User: The target is the APCDD1 domain-containing protein from Bosea.

Target sequence: MITAPALALMAMLAPSVRAQDASAALTGNWQGTYVCAQGKTGLTLTIDPQDGREFSGVFQFYAVRENITVPDGCFTVSGRIRSGGAVDIIGSTWIKRPAGYITVDLHGRVGQGGTNMSGTVATPGYGNLCSRFELTRTATKPSVEETCRVEAPVVSFAP

Starting binder sequence: MKFRKEPGMYLYFDPKTGLEYLSAVFQTTDDPDDIKANLFVRKKGGKFNKLTTDIDEIEKILDR

A model of the two together, with the target as the first chain:
Amino acid sequence: MITAPALALMAMLAPSVRAQDASAALTGNWQGTYVCAQGKTGLTLTIDPQDGREFSGVFQFYAVRENITVPDGCFTVSGRIRSGGAVDIIGSTWIKRPAGYITVDLHGRVGQGGTNMSGTVATPGYGNLCSRFELTRTATKPSVEETCRVEAPVVSFAP
Amino acid sequence: MKFRKEPGMYLYFDPKTGLEYLSAVFQTTDDPDDIKANLFVRKKGGKFNKLTTDIDEIEKILDR
Repeated sequence: MITAPALALMAMLAPSVRAQDASAALTGNWQGTYVCAQGKTGLTLTIDPQDGREFSGVFQFYAVRENITVPDGCFTVSGRIRSGGAVDIIGSTWIKRPAGYITVDLHGRVGQGGTNMSGTVATPGYGNLCSRFELTRTATKPSVEETCRVEAPVVSFAP
Repeated sequence: MKFRKEPGMYLYFDPKTGLEYLSAVFQTTDDPDDIKANLFVRKKGGKFNKLTTDIDEIEKILDR
């Protein structure tokens, strides 16, 4: 009997207006940079709508003009938005992991108008490897590197 | 310990002091001789703090 998740789904419906508003406020693509041990690094954060004040997404990082040797990588995140636009975004599962890299967490705030997000980058257990991130919502859906998409459909098996 | 100058992330441990170093090496141009680096240090199991970004200083610290 696998009906325990159904109770959670019903609870989500009860607060769904506020939950969808909060998720819709962050849903989509955010692009900018962050700074960690490897220097200034490009960041695309893709946020999916989900439960209430909670959301999931993908943190994708890559080289920028100011730091051309950063390898591409990505991991999943889970996050929460709180009153006042405070956000916590926690690195979770590696999709593509360059050697020596660890996930990072983002702790910040969505600015007025909901188009900018900024704050601090943390590496729990590792100390002060990072400083800040800055993101701006992009209307253009950025190309997600194929390796950073959740496994492509197996249509390539269909001869 | 030997300072690795190719772009990448490197972890070093000095058993005499118990210190652990994290070196990050990167380029801001396509000239492979034009590198930059960050060096961080911690007691093993502790928290990292930035120590220096000076390439000559990093080499002096790590080439032992």

Advisor: All structures and binding outcomes here are computed predictions, not measurements.

User: The first trial edits the binder's Pro7 to Asp and Phe48 to Met, both in loops. Pro7 rests on the target's Thr69, while Phe48 lies against Tyr126 and Leu129 and forms backbone hydrogen bonds with Tyr126 and Asn128. What happens?

Advisor: The pair is predicted to weaken binding, so the starting design remains the parent sequence. Asp7 only grazes the target's Ala99, and Met48 keeps Asn128 and Leu129 but loses Tyr126. The binder's Gln27 also loses its backbone bond to the target's Ile68. Either edit could be responsible.

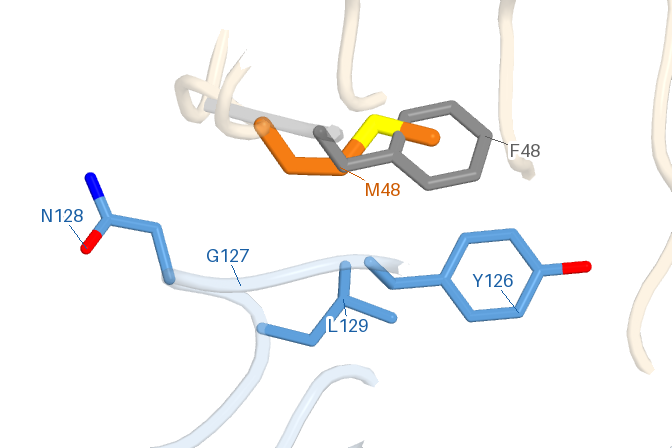
Phe48 to Met beside the target's Tyr126, Asn128 and Leu129, with the old side chain gray, the new one orange and target residues blue. Here and below, any dashes link polar atoms that lie close in one sampled model; the description keeps to bonds found in a majority of the models.

User: What about Phe26 to His? This residue, in the binder's second strand, covers the target's Gln38, Gly39 and Asn67.

Advisor: Predicted binding weakens sharply, and no reliable bound arrangement emerges. Histidine is smaller and more polar, so it probably covers this patch less well than a phenyl ring.

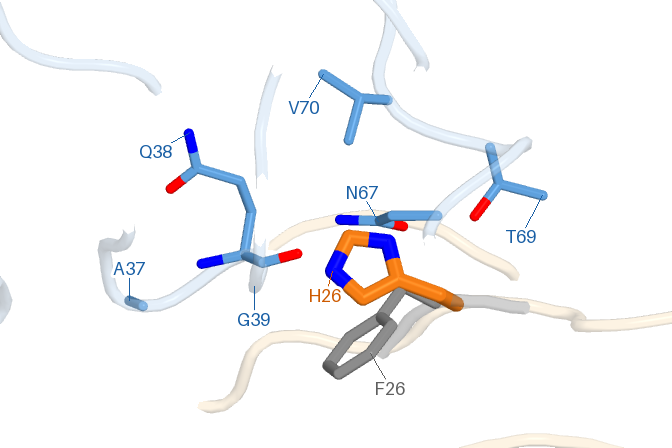
Phe26 to His, overlaid on the parent's pose, near the target's Gln38, Gly39 and Asn67.

User: And Lys47 to Asp? The lysine sits in a binder loop against the target's Tyr126 and Gly127.

Advisor: This is predicted to strengthen binding, and Asp47 joins the parent sequence. It touches only the target's Gly127, so the contacts don't explain the gain. A short, negatively charged side chain may suit this loop better than a long, positive one.

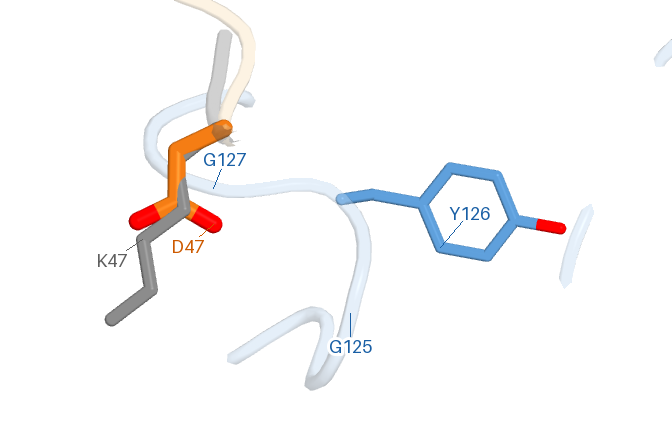
Lys47 to Asp beside the target's Gly125, Tyr126 and Gly127.

User: Next come Phe26 to Met and Phe40 to Ser. Phe26 now meets the target's Gln38 and Asn67, and Phe40, in the binder's third strand, meets Ala37 and Leu129.

Advisor: Together they greatly weaken predicted binding, leaving the binder's placement uncertain. Losing both rings probably removes much of the nonpolar contact surface, though their shares can't be separated.

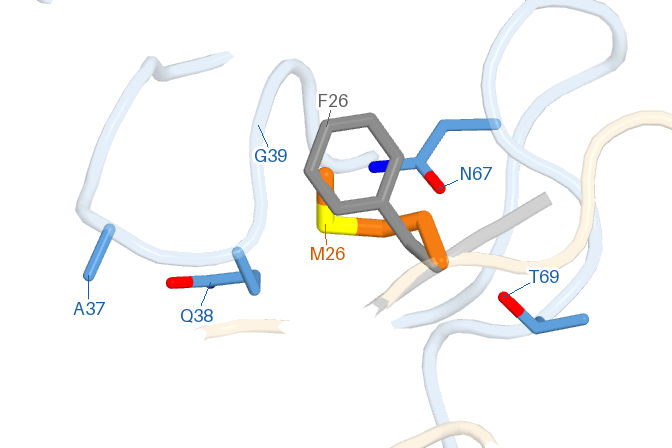
Phe26 to Met, overlaid on the parent's pose, near the target's Gln38 and Asn67.

User: How does Phe26 to His fare with Asp47 present? The ring being replaced lies on the target's Gln38 and Asn67.

Advisor: Again, binding is predicted to be much weaker. The binder shifts, with His26 contacting the target's Gln38, Val70 and Pro71 and hydrogen bonding to Thr69. The backbone bond from the binder's Gln27 to the target's Ile68 disappears, which suggests that Phe26 helps keep the neighboring loop aligned.

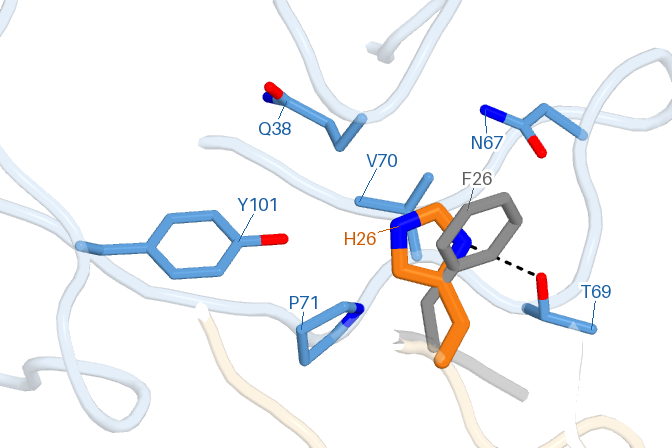
Phe26 to His, with the old binder overlaid on the new pose, near the target's Gln38, Thr69, Val70 and Pro71.

User: Suppose Thr29 to Gln comes with Asp47 to Ser, both in binder loops. Thr29 brushes the target's Ile68, and Asp47 rests on Gly127.

Advisor: The prediction is a large weakening of binding. Gln29 gains a backbone bond with the target's Arg65 and lies against Arg65 and Ile68, while Ser47 hardly reaches Gly127. Giving up the aspartate may be the cost, but neither edit is isolated.

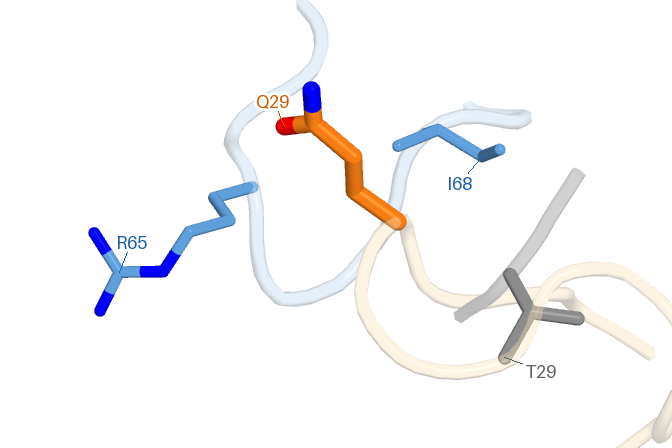
Thr29 to Gln beside the target's Arg65 and Ile68.

User: What does Thr29 to Tyr do alone, replacing that light touch on the target's Ile68?

Advisor: It is predicted to weaken binding. Tyr29 bonds backbone to backbone with the target's Arg65 and leans on Arg65 and Ile68. Nearby, the binder's Phe26 takes over from Gln27 in resting on the target's Thr69. These contacts offer no clear reason for the decline.

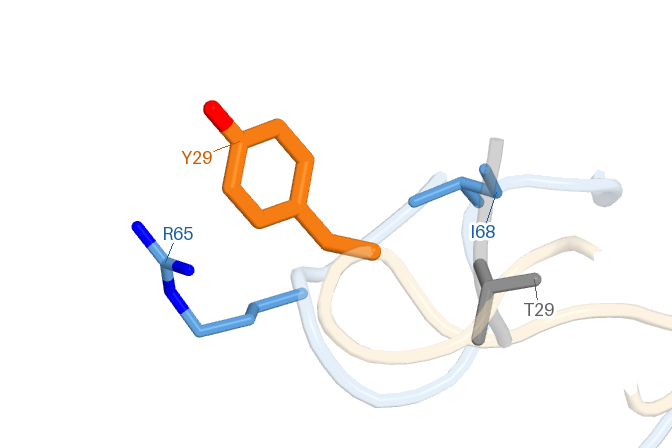
Thr29 to Tyr beside the target's Arg65 and Ile68.

User: And Gln27 to Leu? This binder loop residue touches the target's Thr69, and makes backbone hydrogen bonds with Ile68 and Thr69.

Advisor: Predicted binding weakens, even though Leu27 keeps those interactions and adds contact with the target's Ile68. The contacts leave this unexplained, though a polar side chain may be better suited to a partly exposed loop.

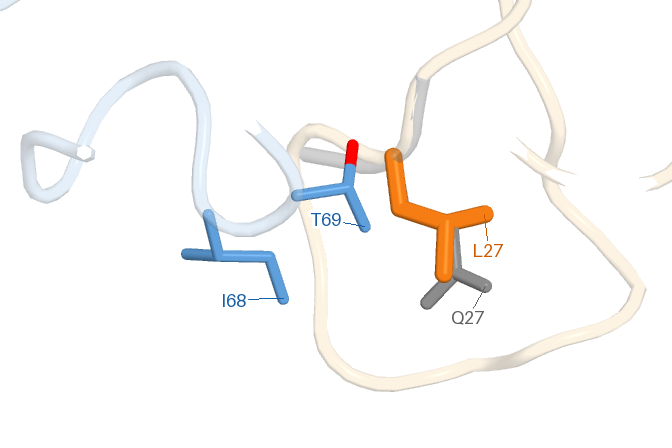
Gln27 to Leu beside the target's Ile68 and Thr69.

User: Next door in the binder, Thr28 sits against the target's Glu66. What about Thr28 to Arg?

Advisor: Binding is predicted to weaken severely, with no dependable placement on the target. Arginine could in principle pair with glutamate, but this spot may need a compact side chain, or threonine may help shape the loop.

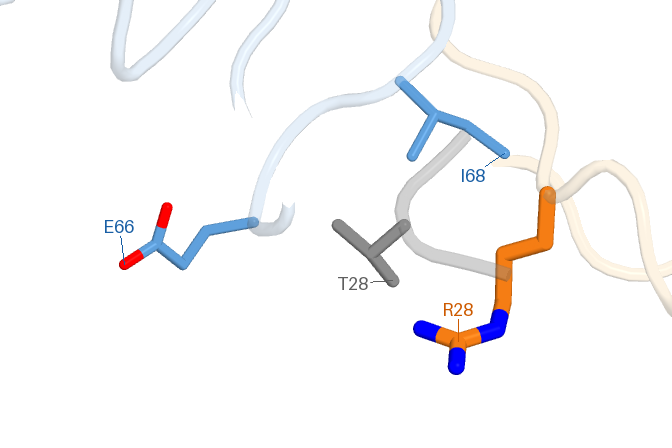
Thr28 to Arg, overlaid on the parent's pose, near the target's Glu66 and Ile68.

User: In the binder's third strand, Arg42 hydrogen bonds to the backbone of the target's Gly125. How does Arg42 to Gln go?

Advisor: It weakens predicted binding substantially. Gln42 only skims the target's Gly125, without the hydrogen bond, probably because it lacks arginine's reach.

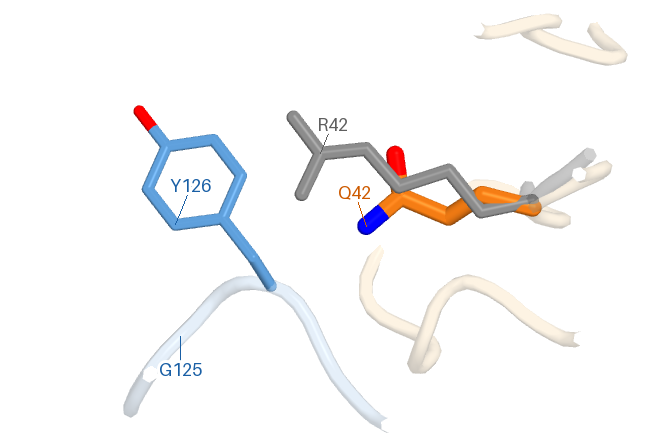
Arg42 to Gln beside the target's Gly125 and Tyr126.

User: Now Met9 to Asn is paired with Thr29 to Tyr. Met9, in the binder's first strand, contacts the target's Ala37, Gly100 and Tyr101, while Thr29 grazes Ile68.

Advisor: The combination is predicted to strengthen binding, and both edits enter the parent sequence alongside Asp47. Asn9 lightly touches the target's Gln38 and Tyr101, and Tyr29 rests on Arg65 and bonds to its backbone. The binder's Asp30 gains a salt bridge to the target's Arg65, and Asp47 a hydrogen bond to the backbone of Gly127.

Since Tyr29 alone is unfavorable, Asn9 makes the difference in this setting, perhaps by letting the binder settle into these polar contacts. Whether it would help without Tyr29 is unknown.

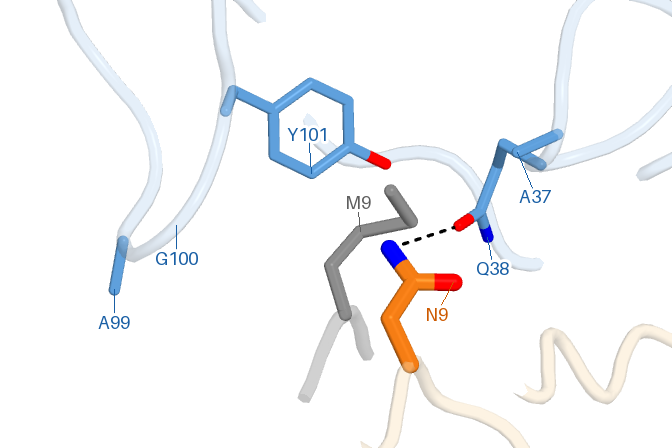
Met9 to Asn near the target's Ala37, Gln38, Gly100 and Tyr101.

User: What about Lys50 to Asn? This lysine, in the binder's fourth strand, has only faint contact with the target's Asn128.

Advisor: Much weaker binding is predicted. Asn50 has no lasting contact with the target, and the binder's Asp47 loses its hydrogen bond to the target's Gly127. Lys50 may therefore act indirectly, by supporting the nearby loop.

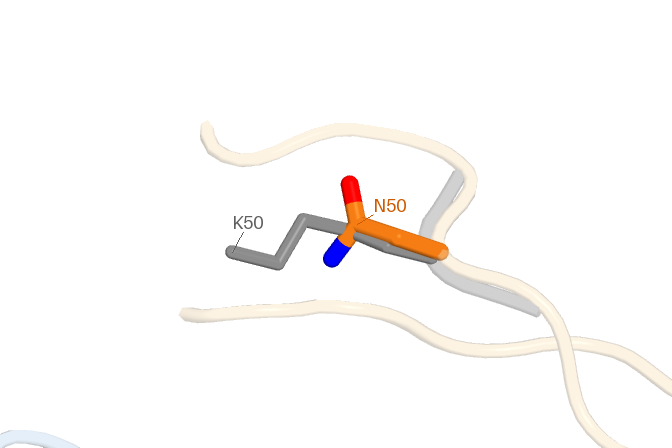
Lys50 to Asn, with no target residue close enough to be drawn.

User: Take Pro7 to His with Phe40 to Val. Pro7 rests on the target's Thr69, and Phe40 spans Ala37 and Leu129.

Advisor: Predicted binding weakens drastically, and no trustworthy complex appears. Valine is nonpolar but may be too short to span the phenylalanine's site, and replacing proline may loosen its loop. Either or both could matter.

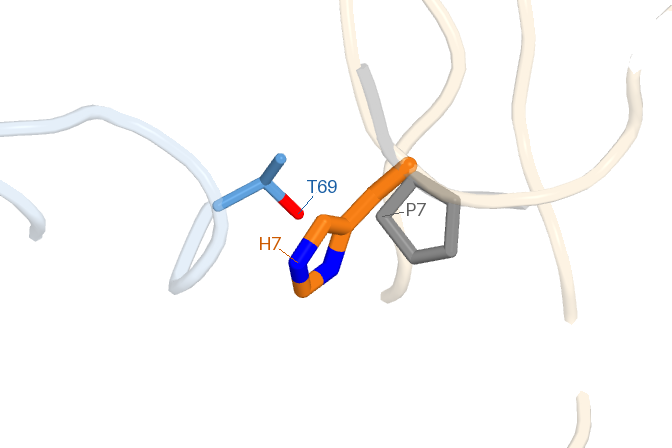
Pro7 to His, overlaid on the parent's pose, near the target's Thr69.

User: How about Asn9 to Met with Asn38 to Ala? Asn9 brushes the target's Gln38 and Tyr101. The binder's Asn38, in its third strand, hydrogen bonds to the backbone of the target's Ala37.

Advisor: These edits are predicted to weaken binding. Met9 sits more fully against the target's Gln38 and Tyr101, but Ala38 makes no persistent contact. The lost hydrogen bond is a plausible cause, though this pair alone can't establish it.

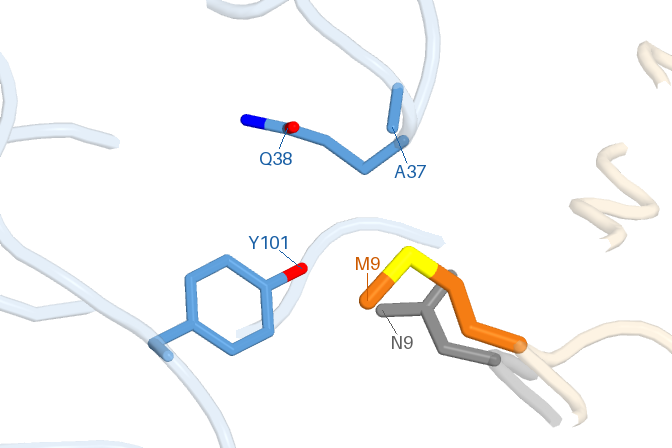
Asn9 to Met near the target's Ala37, Gln38 and Tyr101.

User: And Asp30 to Leu, at the binder loop position that forms a salt bridge with the target's Arg65?

Advisor: A steep weakening of binding is predicted. Leu30 scarcely reaches the target's Arg65, and added contacts elsewhere don't compensate. Leucine is similar in shape to aspartate but uncharged, so the charge pairing probably matters.

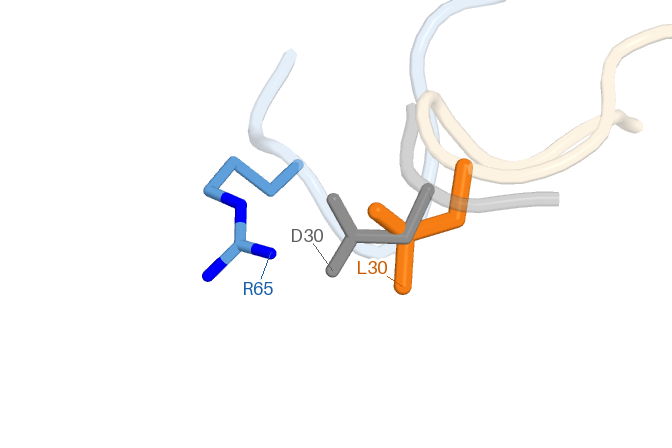
Asp30 to Leu beside the target's Arg65.

User: What does Asn38 to Ala do by itself, at the binder residue bonded to the backbone of the target's Ala37?

Advisor: It is predicted to weaken binding greatly, and the binder has no convincing position on the target. Alanine's side chain can't hydrogen bond, so an anchor is probably lost. The decline is milder with Met9 present, suggesting that methionine's contacts partly compensate in that setting.

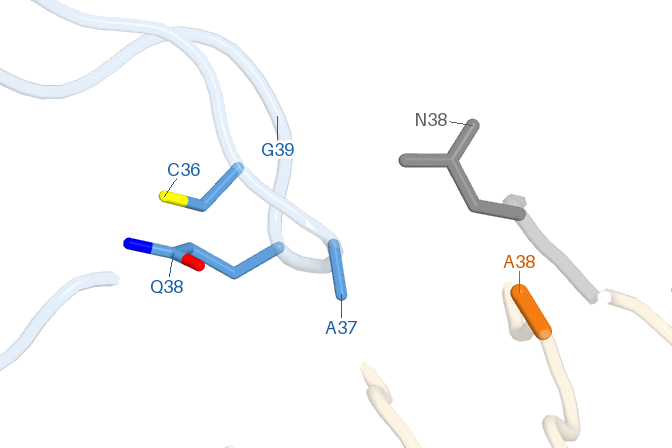
Asn38 to Ala near the target's Cys36, Ala37 and Gln38.

User: Consider Asn9 to Met with Ile35 to Phe. Asn9 grazes the target's Gln38 and Tyr101, while Ile35, in a binder loop, has no regular target contact.

Advisor: Predicted binding comes out far weaker. Met9 just brushes the target's Ala37 and Gln38, Phe35 stays off the interface, and the binder's Asp47 loses its hydrogen bond to the target's Gly127. Restoring Met9 recreates the unfavorable sequence from the Thr29 to Tyr trial, so it likely contributes, but Phe35's share is unclear.

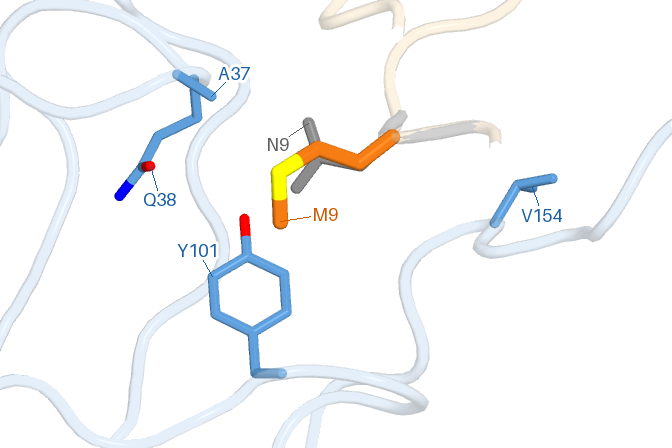
Asn9 to Met, with the old binder overlaid on the new pose, near the target's Ala37, Gln38 and Tyr101.

User: What about Pro7 to His with Asp30 to His? Pro7 touches the target's Thr69, and Asp30 pairs with Arg65.

Advisor: They are predicted to weaken binding heavily, with the bound arrangement left unresolved. Histidine can't supply aspartate's negative charge, which fits the Leu30 result, but losing the proline may also contribute.

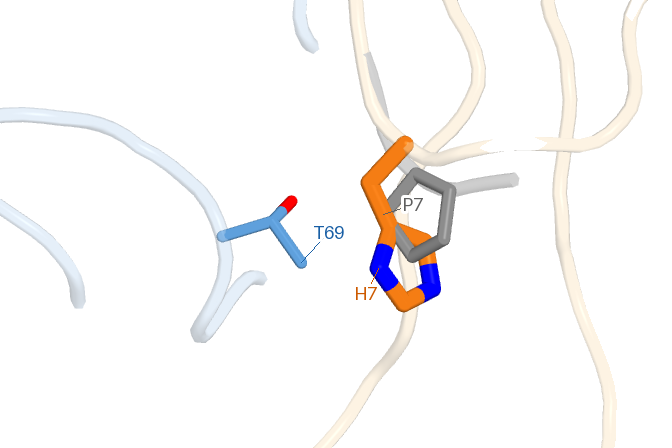
Pro7 to His beside the target's Thr69.

User: Which design is best overall, and what does this target want from a binder?

Advisor: The best carries Met9 to Asn, Thr29 to Tyr and Lys47 to Asp. It is predicted to bind much more strongly than the starting design, with a confidently modelled interface.

Final binder sequence: MKFRKEPGNYLYFDPKTGLEYLSAVFQTYDDPDDIKANLFVRKKGGDFNKLTTDIDEIEKILDR

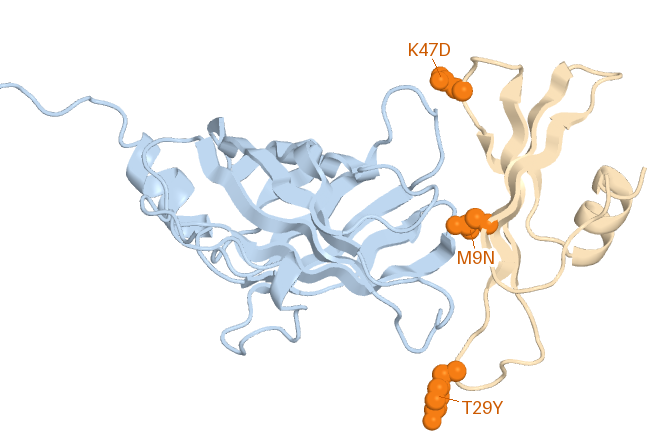
The whole final complex, with the target pale blue, the binder pale orange and side chains that differ from the start as orange spheres.

Advisor: At the target's Ala37 to Gly39 stretch, the predictions favor the binder's Phe26 as a nonpolar cover and Asn38 as a hydrogen bond partner for the backbone. Phe40 bridges to the target's Leu129, although it is only ever replaced alongside other edits, as are Pro7 and Phe48.

Along the target's Arg65 to Thr69 loop, they favor the binder's polar Gln27, compact Thr28 and negatively charged Asp30, with backbone bonds from Gln27 and Tyr29. Tyr29 is favored in combination with the smaller, polar Asn9, and Pro7 rests on the target's Thr69.

At the target's Gly125 to Leu129 loop, the favored binder has a short, acidic Asp47, the ring and backbone bonds of Phe48, and Asn49 bonded to the target's Asn128. Long, basic side chains are also preferred at the binder's positions 42 and 50, though neither makes a firm contact in the final model.

The predictions argue against histidine at binder position 26, leucine at 27, arginine at 28, and removing the charge at 30 or the hydrogen bond at 38. They also discourage judging an edit by added contacts alone, since several variants gain contacts while predicted binding weakens.